The binder covered a stretch of Hydrogenibacillus thioredoxin where loops carrying an exposed tryptophan met helices rich in arginine and tyrosine.

Target: MAEAAEALRSWWDRGQSFAAYVDGMTVNRERLRNIEARYALPEAARAFWRRFRGHGWRALILTADWCGDAMMAVPVFCHIAREAAMEARFYIRDDHPALMDRYLTGGARAIPKFVFVDATFQERAVWGPRPPEVQAYLDAVRRRIPPPDDPAHETVKRAVYREVGDRYATDPAFWAAIEADLRRTLEPVAPA

Starting binder: DDDDDDEDFEELMEQMIEEYEFDQYDPEYPAALARKVGKFSPSQRRVFRRKYPLFAKHFFNLQ

Computed backbone of the complex, before any changes:
């Protein structure tokens, strides 16, 4: 407990701001900014996230600009963080392997990963990389990709993942699913 | 003058990024991408690192 909190405090000091993260992006920046500009928190979500105000919570976010799930989740979370008065810092996955390896998903270095700590750097929740609705969509469209030994495999795979990226960038239902899943994850530990 | 085949190489890099951004859970995907990156010339590796430093870092474990 105390060793884990001290480790998270040390990693916090090494994180970068949202502005610095976005300034360093070479992939997905415009899509991220478009989502940030177009997304709006629903009123019920605002009431929930305001419960965090004044409690000193922080988020450590493992990310990289090439990741479509991160491209979608980060701008949604920026709205949440503002509403919750929650400070966030960003960690390029491959720059921080020790931190990433504490937060694997099924043994994989999957991103984005959000680590929520309270004012004492006690870990209170972990979220990522995607909500169940988006996972179900991805599972469904992946079934359209023929096996690797099929001559059409590469062509269909490219087309499917282009379709996925376009939907991530343009479908507000997916953005809403991210917020709802974050809210569901944080609800058991949220301040009263 | 390997660097001036930029159109074909640029398209390959864009394809790799599109494919990878959604396959991060697939345990076999790093091996598949390693085969594609393994065909890069030294000059192509340099271009790849310059244009997509975070994506290249994922595959090269760059210092």

All structures and outcomes here were model predictions, plausible but untested by experiment.

The first mutant was E21→Q/L54→N/H58→F, in helices 1 and 4 of a binder the model could not place reliably. It was predicted to bind far better and became the running best. Q21 lay against target C67 and hydrogen-bonded to the G68 backbone, N54 hydrogen-bonded to target D65, and F58 rested on target D94. The polar pairings may have helped seat the binder, though no mutation was isolated.

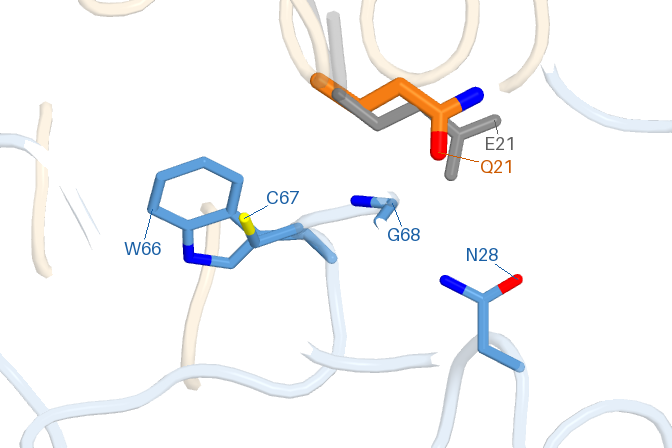
E21→Q near target C67 and G68, with the old side chain gray, the new one orange and target residues blue. These views use one predicted model apiece and draw its polar contacts as dashes; the discussion ignores those that don't recur across predictions.

In F22→I/Q24→F/F55→Y, the original F22 had nestled among target G68, Y161, V164, G165 and Y168, loop residue Q24 had bonded to the target's I111 backbone, and F55 had touched target W66. The calculation strongly disfavored this mutant. It had no reliable placement, so any cause was uncertain, but isoleucine may have filled the aromatic pocket poorly.

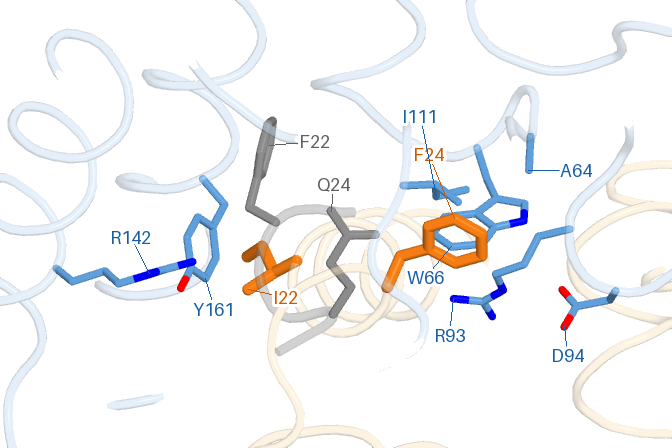
F22→I/Q24→F laid onto the earlier pose, with target W66, I111 and Y161.

Q24→N/Y25→L/F55→I changed the same Q24 and F55, along with Y25, which had touched target T105, A110 and P129. Binding was predicted to be much worse. N24 and I55 met target W66, while L25 kept only A110. Asparagine may have been too short to reach the target's I111 backbone.

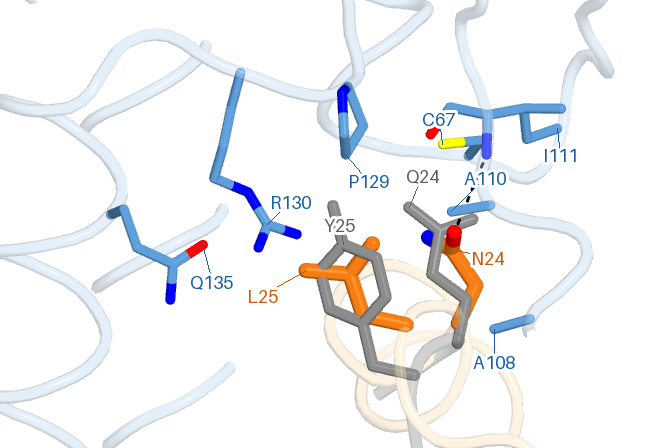
Q24→N/Y25→L near target A110, I111 and P129.

Next came E18→S/E19→Q/K51→N. E18 had formed salt bridges with target R158 and R162, E19 had sat near the like-charged target E154, and the K51 backbone had bonded to target T26. The mutant scored below the running best. Q19 hydrogen-bonded to E154 and N51 kept the backbone bond, but S18 only grazed the arginines, perhaps costing more than was gained.

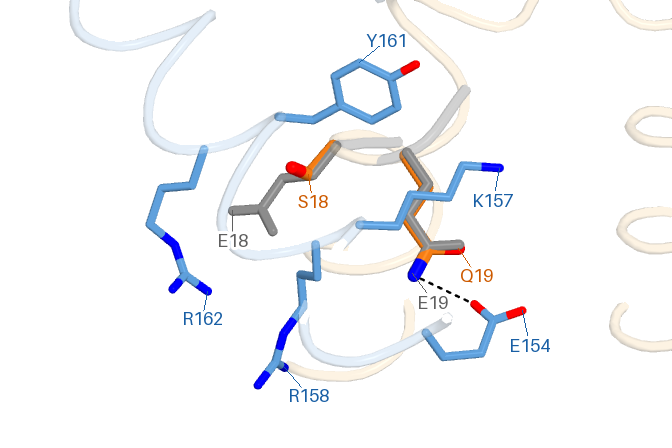
E19→Q/E18→S beside target E154, R158 and R162.

Q24→H/Y25→T/P30→V replaced the loop pair lying over target A110, plus a helix 2 proline with no lasting target contact. This was predicted to improve binding and became the running best. H24 touched target W66 and A110 and hydrogen-bonded to R93, T25 met target A108 and A110, and V30 stayed clear. A compact polar ring may have suited this partly aromatic, partly charged spot, although the three mutations shared the credit.

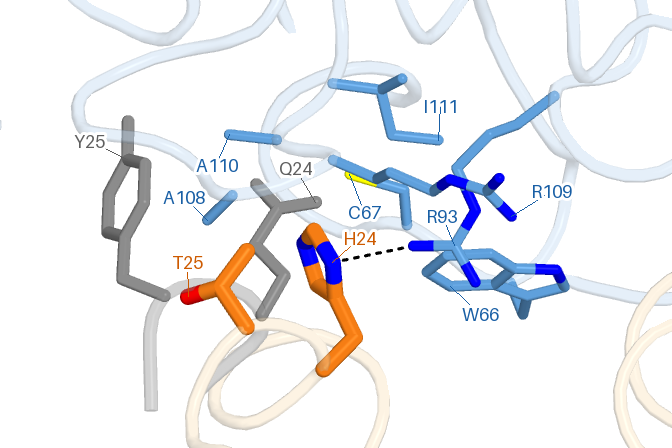
Q24→H/Y25→T among target W66, R93, A108 and A110.

E18→D/N54→R/F55→W altered the glutamate bridging the target's arginines, the asparagine bonded to target D65 and the ring on target W66. A much weaker binder was expected. D18 bridged only R162, R54 lost D65 and lay against target G24 and I92, and W55 stayed on W66. The larger helix 4 side chains may have fitted poorly.

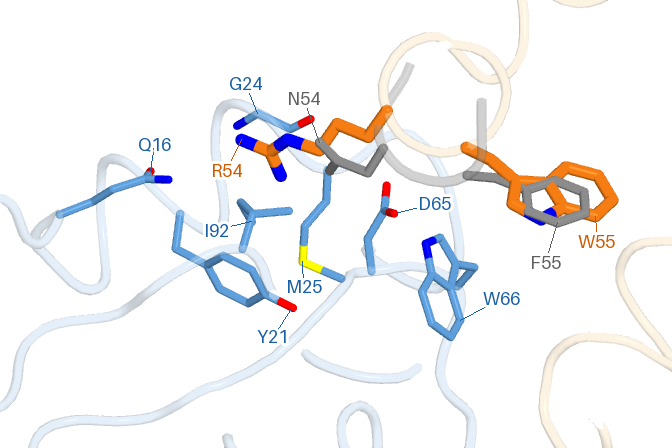
N54→R/F55→W near target G24, D65, W66 and I92.

Before H24→F/P53→V/F58→Y, these positions had touched target W66, A110 and R93, target T26, and target D94, respectively. The combination was predicted to impair binding severely. F24 kept only W66, V53 scarcely reached T26, and Y58 remained on D94. Loss of the histidine's polar ring or the proline's fit could have been responsible.

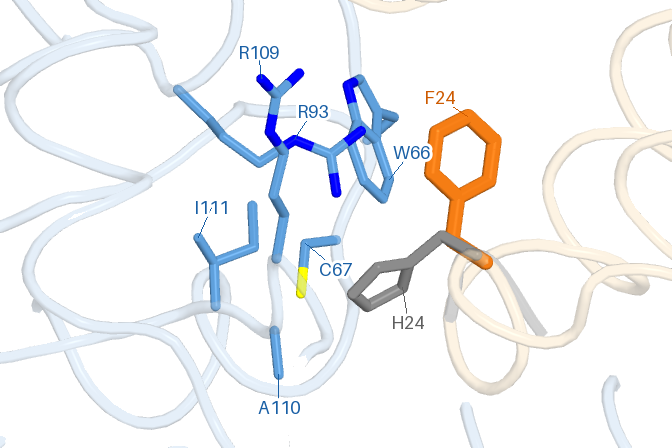
H24→F with target W66, R93 and A110.

Q15→S/E19→V/H24→Q changed residues that had rested on target R158, K157 and W66, respectively. The calculation disfavored it. S15 still touched R158, V19 spread across target K157, R158 and Y161, and Q24 bonded to the target's I111 backbone in place of R93. Since histidine had arrived in an earlier gain, undoing it was a plausible cause.

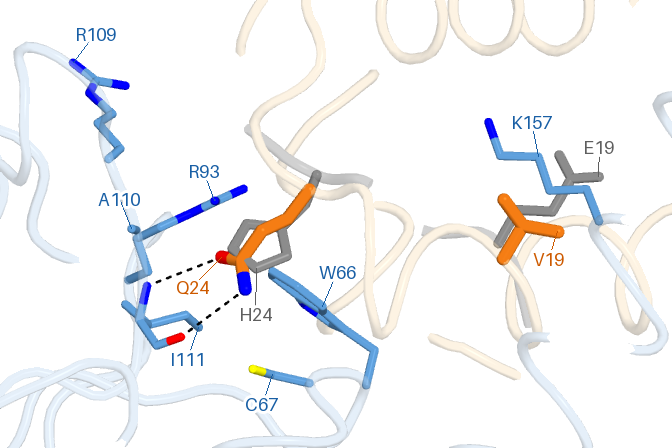
H24→Q/E19→V near target R93, I111 and K157.

E18→D/Y20→V/F58→Y involved the arginine-bound glutamate, a tyrosine that had touched target W66 and hydrogen-bonded to R93, and the ring on target D94. Predicted binding was about unchanged. D18 held both arginines, V20 kept W66, and Y58 moved onto W66 and R93, possibly compensating for the lost tyrosine. Binder H24 and N54 shed their hydrogen bonds, suggesting that those were not essential.

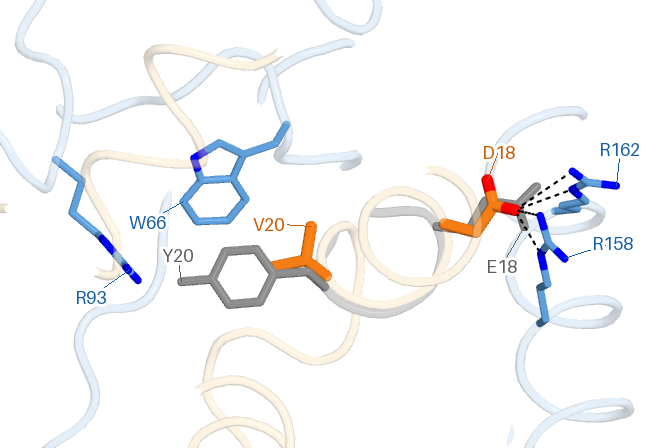
E18→D/Y20→V with target W66, R93, R158 and R162.

E18→W/E19→I/F22→Q swapped the glutamates facing target K157, R158 and R162, and the phenylalanine in the target's Y161 pocket. It scored far below the running best. W18 touched target R31, R162 and G165, I19 lay along the same target helix as before, and Q22 remained in the pocket but lost G68. A polar amide probably suited those hydrophobic walls badly, and the salt bridges at position 18 were gone too.

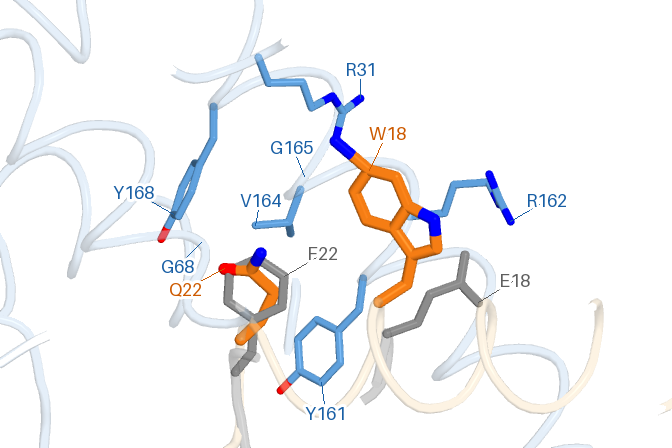
F22→Q/E18→W among target Y161, R162, V164 and Y168.

In E11→M/D23→L/P53→G, E11 had paired with target R158, D23 had bridged target R142 and K157 and hydrogen-bonded to Y161, and P53 had rested on target T26. The result was expected to be a weaker binder. M11 made no lasting contact, L23 merely touched Y161, and G53 formed a backbone bond to T26. Stripping acids from a basic surface was the likeliest cost.

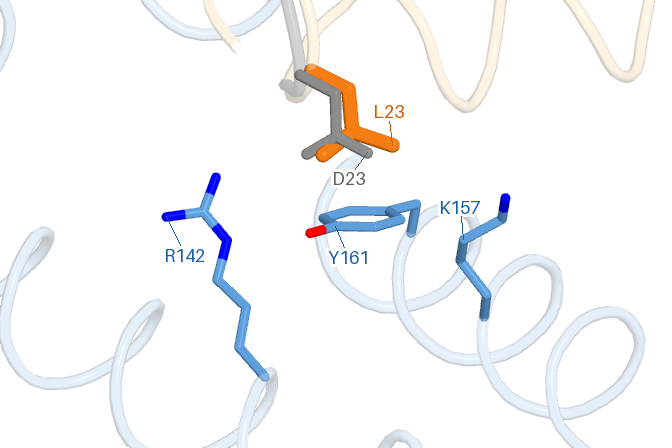
D23→L beside target R142, K157 and Y161.

Y20→V/K51→A/P53→F removed the tyrosine on target W66 and R93 and changed both neighbors of target T26. The prediction was for far worse binding, and the model could not settle on a placement. Because V20 had been tolerated in other company, suspicion fell on the T26 side, where a bulky ring replaced proline.

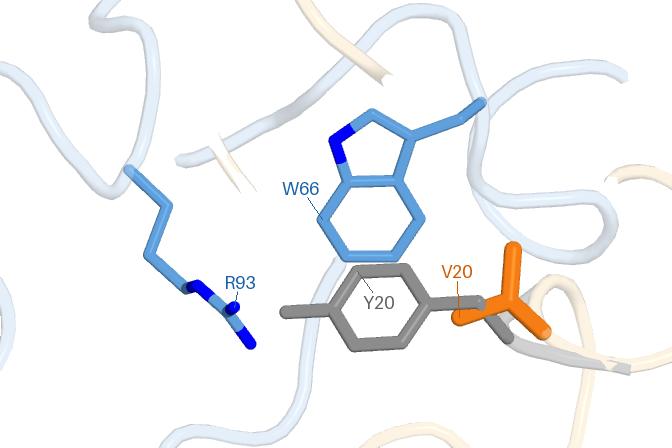
Y20→V with target W66 and R93.

I17→A/E18→Q/F55→M changed an isoleucine touching target V27 and W66, the arginine-bound glutamate, and the phenylalanine on W66. It scored about level with the running best. A17 lost contact, Q18 lay against target Y161 and R162, and M55 kept W66. The salt bridges at 18 thus seemed dispensable here, and flexible methionine apparently stood in for the ring.

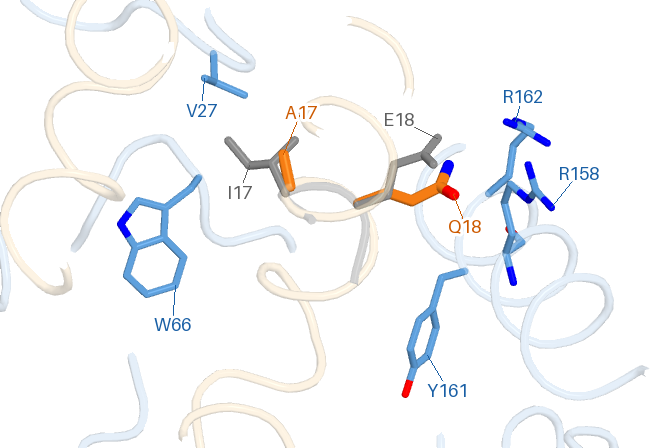
E18→Q/I17→A near target V27, W66, Y161 and R162.

F22→L/Y52→R/F55→Y altered the residues in the target's Y161 pocket, on V27 and on W66. The calculation weighed heavily against it. L22 reached target L138 but lost G68, R52 kept V27 and bonded to the target's T26 backbone, and Y55 stayed on W66. Most contacts survived and explained little, though leucine may have been a poor substitute for a flat ring.

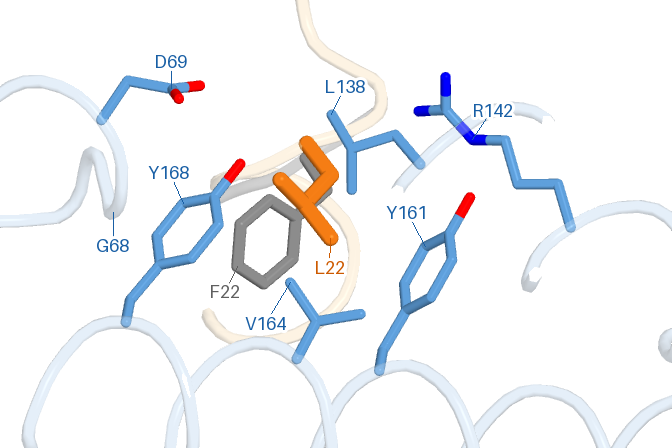
F22→L among target G68, L138, Y161, V164 and Y168.

F22→K/Y52→K/K57→R changed the pocket phenylalanine, the tyrosine on target V27, and a lysine salt-bridged to target D95. This was predicted to impair binding greatly. No dependable placement emerged, perhaps because a positive charge suited neither the hydrophobic pocket nor its basic rim.

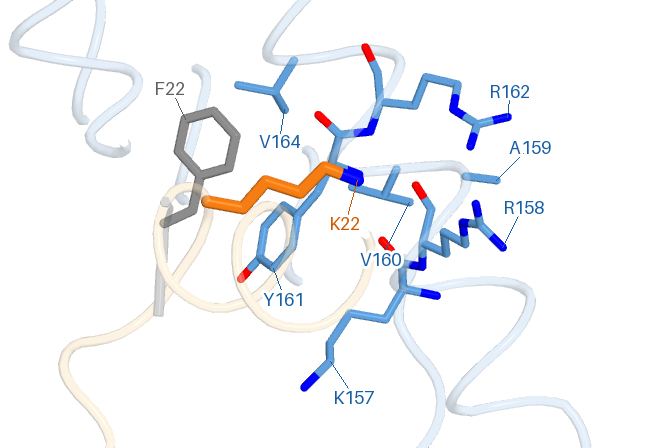
F22→K laid onto the earlier pose, with target K157, Y161 and V164.

E18→K/Y29→F/Q63→H replaced the arginine-bound glutamate, a tyrosine that brushed target K157, and a terminal residue without steady contact. The mutant was predicted to bind worse. F29 and H63 remained peripheral, while K18 sat near target R162, making charge repulsion the probable reason.

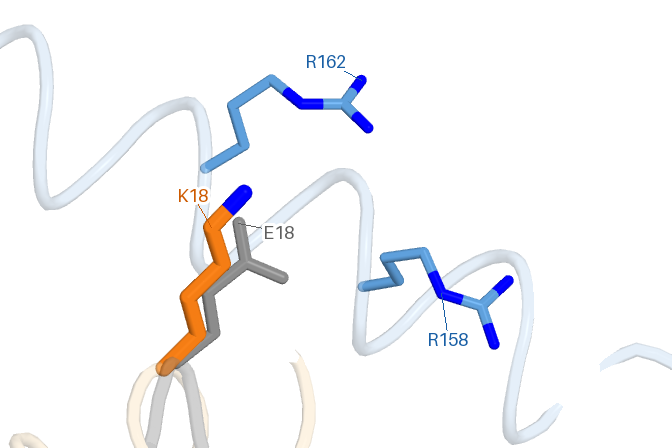
E18→K facing target R158 and R162.

The best design overall carried E21→Q/L54→N/H58→F and Q24→H/Y25→T/P30→V. It had a confidently modelled interface and was expected to be a far stronger binder than the start.

Final binder: DDDDDDEDFEELMEQMIEEYQFDHTDPEYVAALARKVGKFSPSQRRVFRRKYPNFAKFFFNLQ

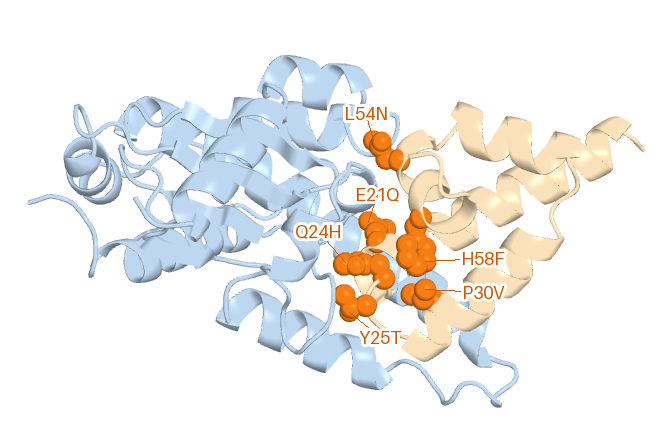
The final complex, with the target pale blue, the binder pale orange and side chains differing from the start as orange spheres.

For this target, the predictions favored phenylalanine at binder position 22, among target G68, Y161, V164 and Y168. Every mutant replacing it fared far worse, although each carried other mutations. Beside that pocket they favored acids at binder 11 and 23, facing target R158, R142 and K157. Position 18 accepted glutamate, aspartate or glutamine, while mutants with serine, tryptophan or lysine there fell behind.

Around target W66, the favored binder residues were histidine at 24, paired with threonine at 25, and phenylalanine or methionine at 55, with more latitude at 17 and 20. Q21, N54 and F58 arrived together with a defined binding pose and were worth keeping, as was P53 against target T26. The calculation argued against adding positive charge opposite the target's arginines, replacing F22 or P53, or putting tyrosine, tryptophan or isoleucine at 55.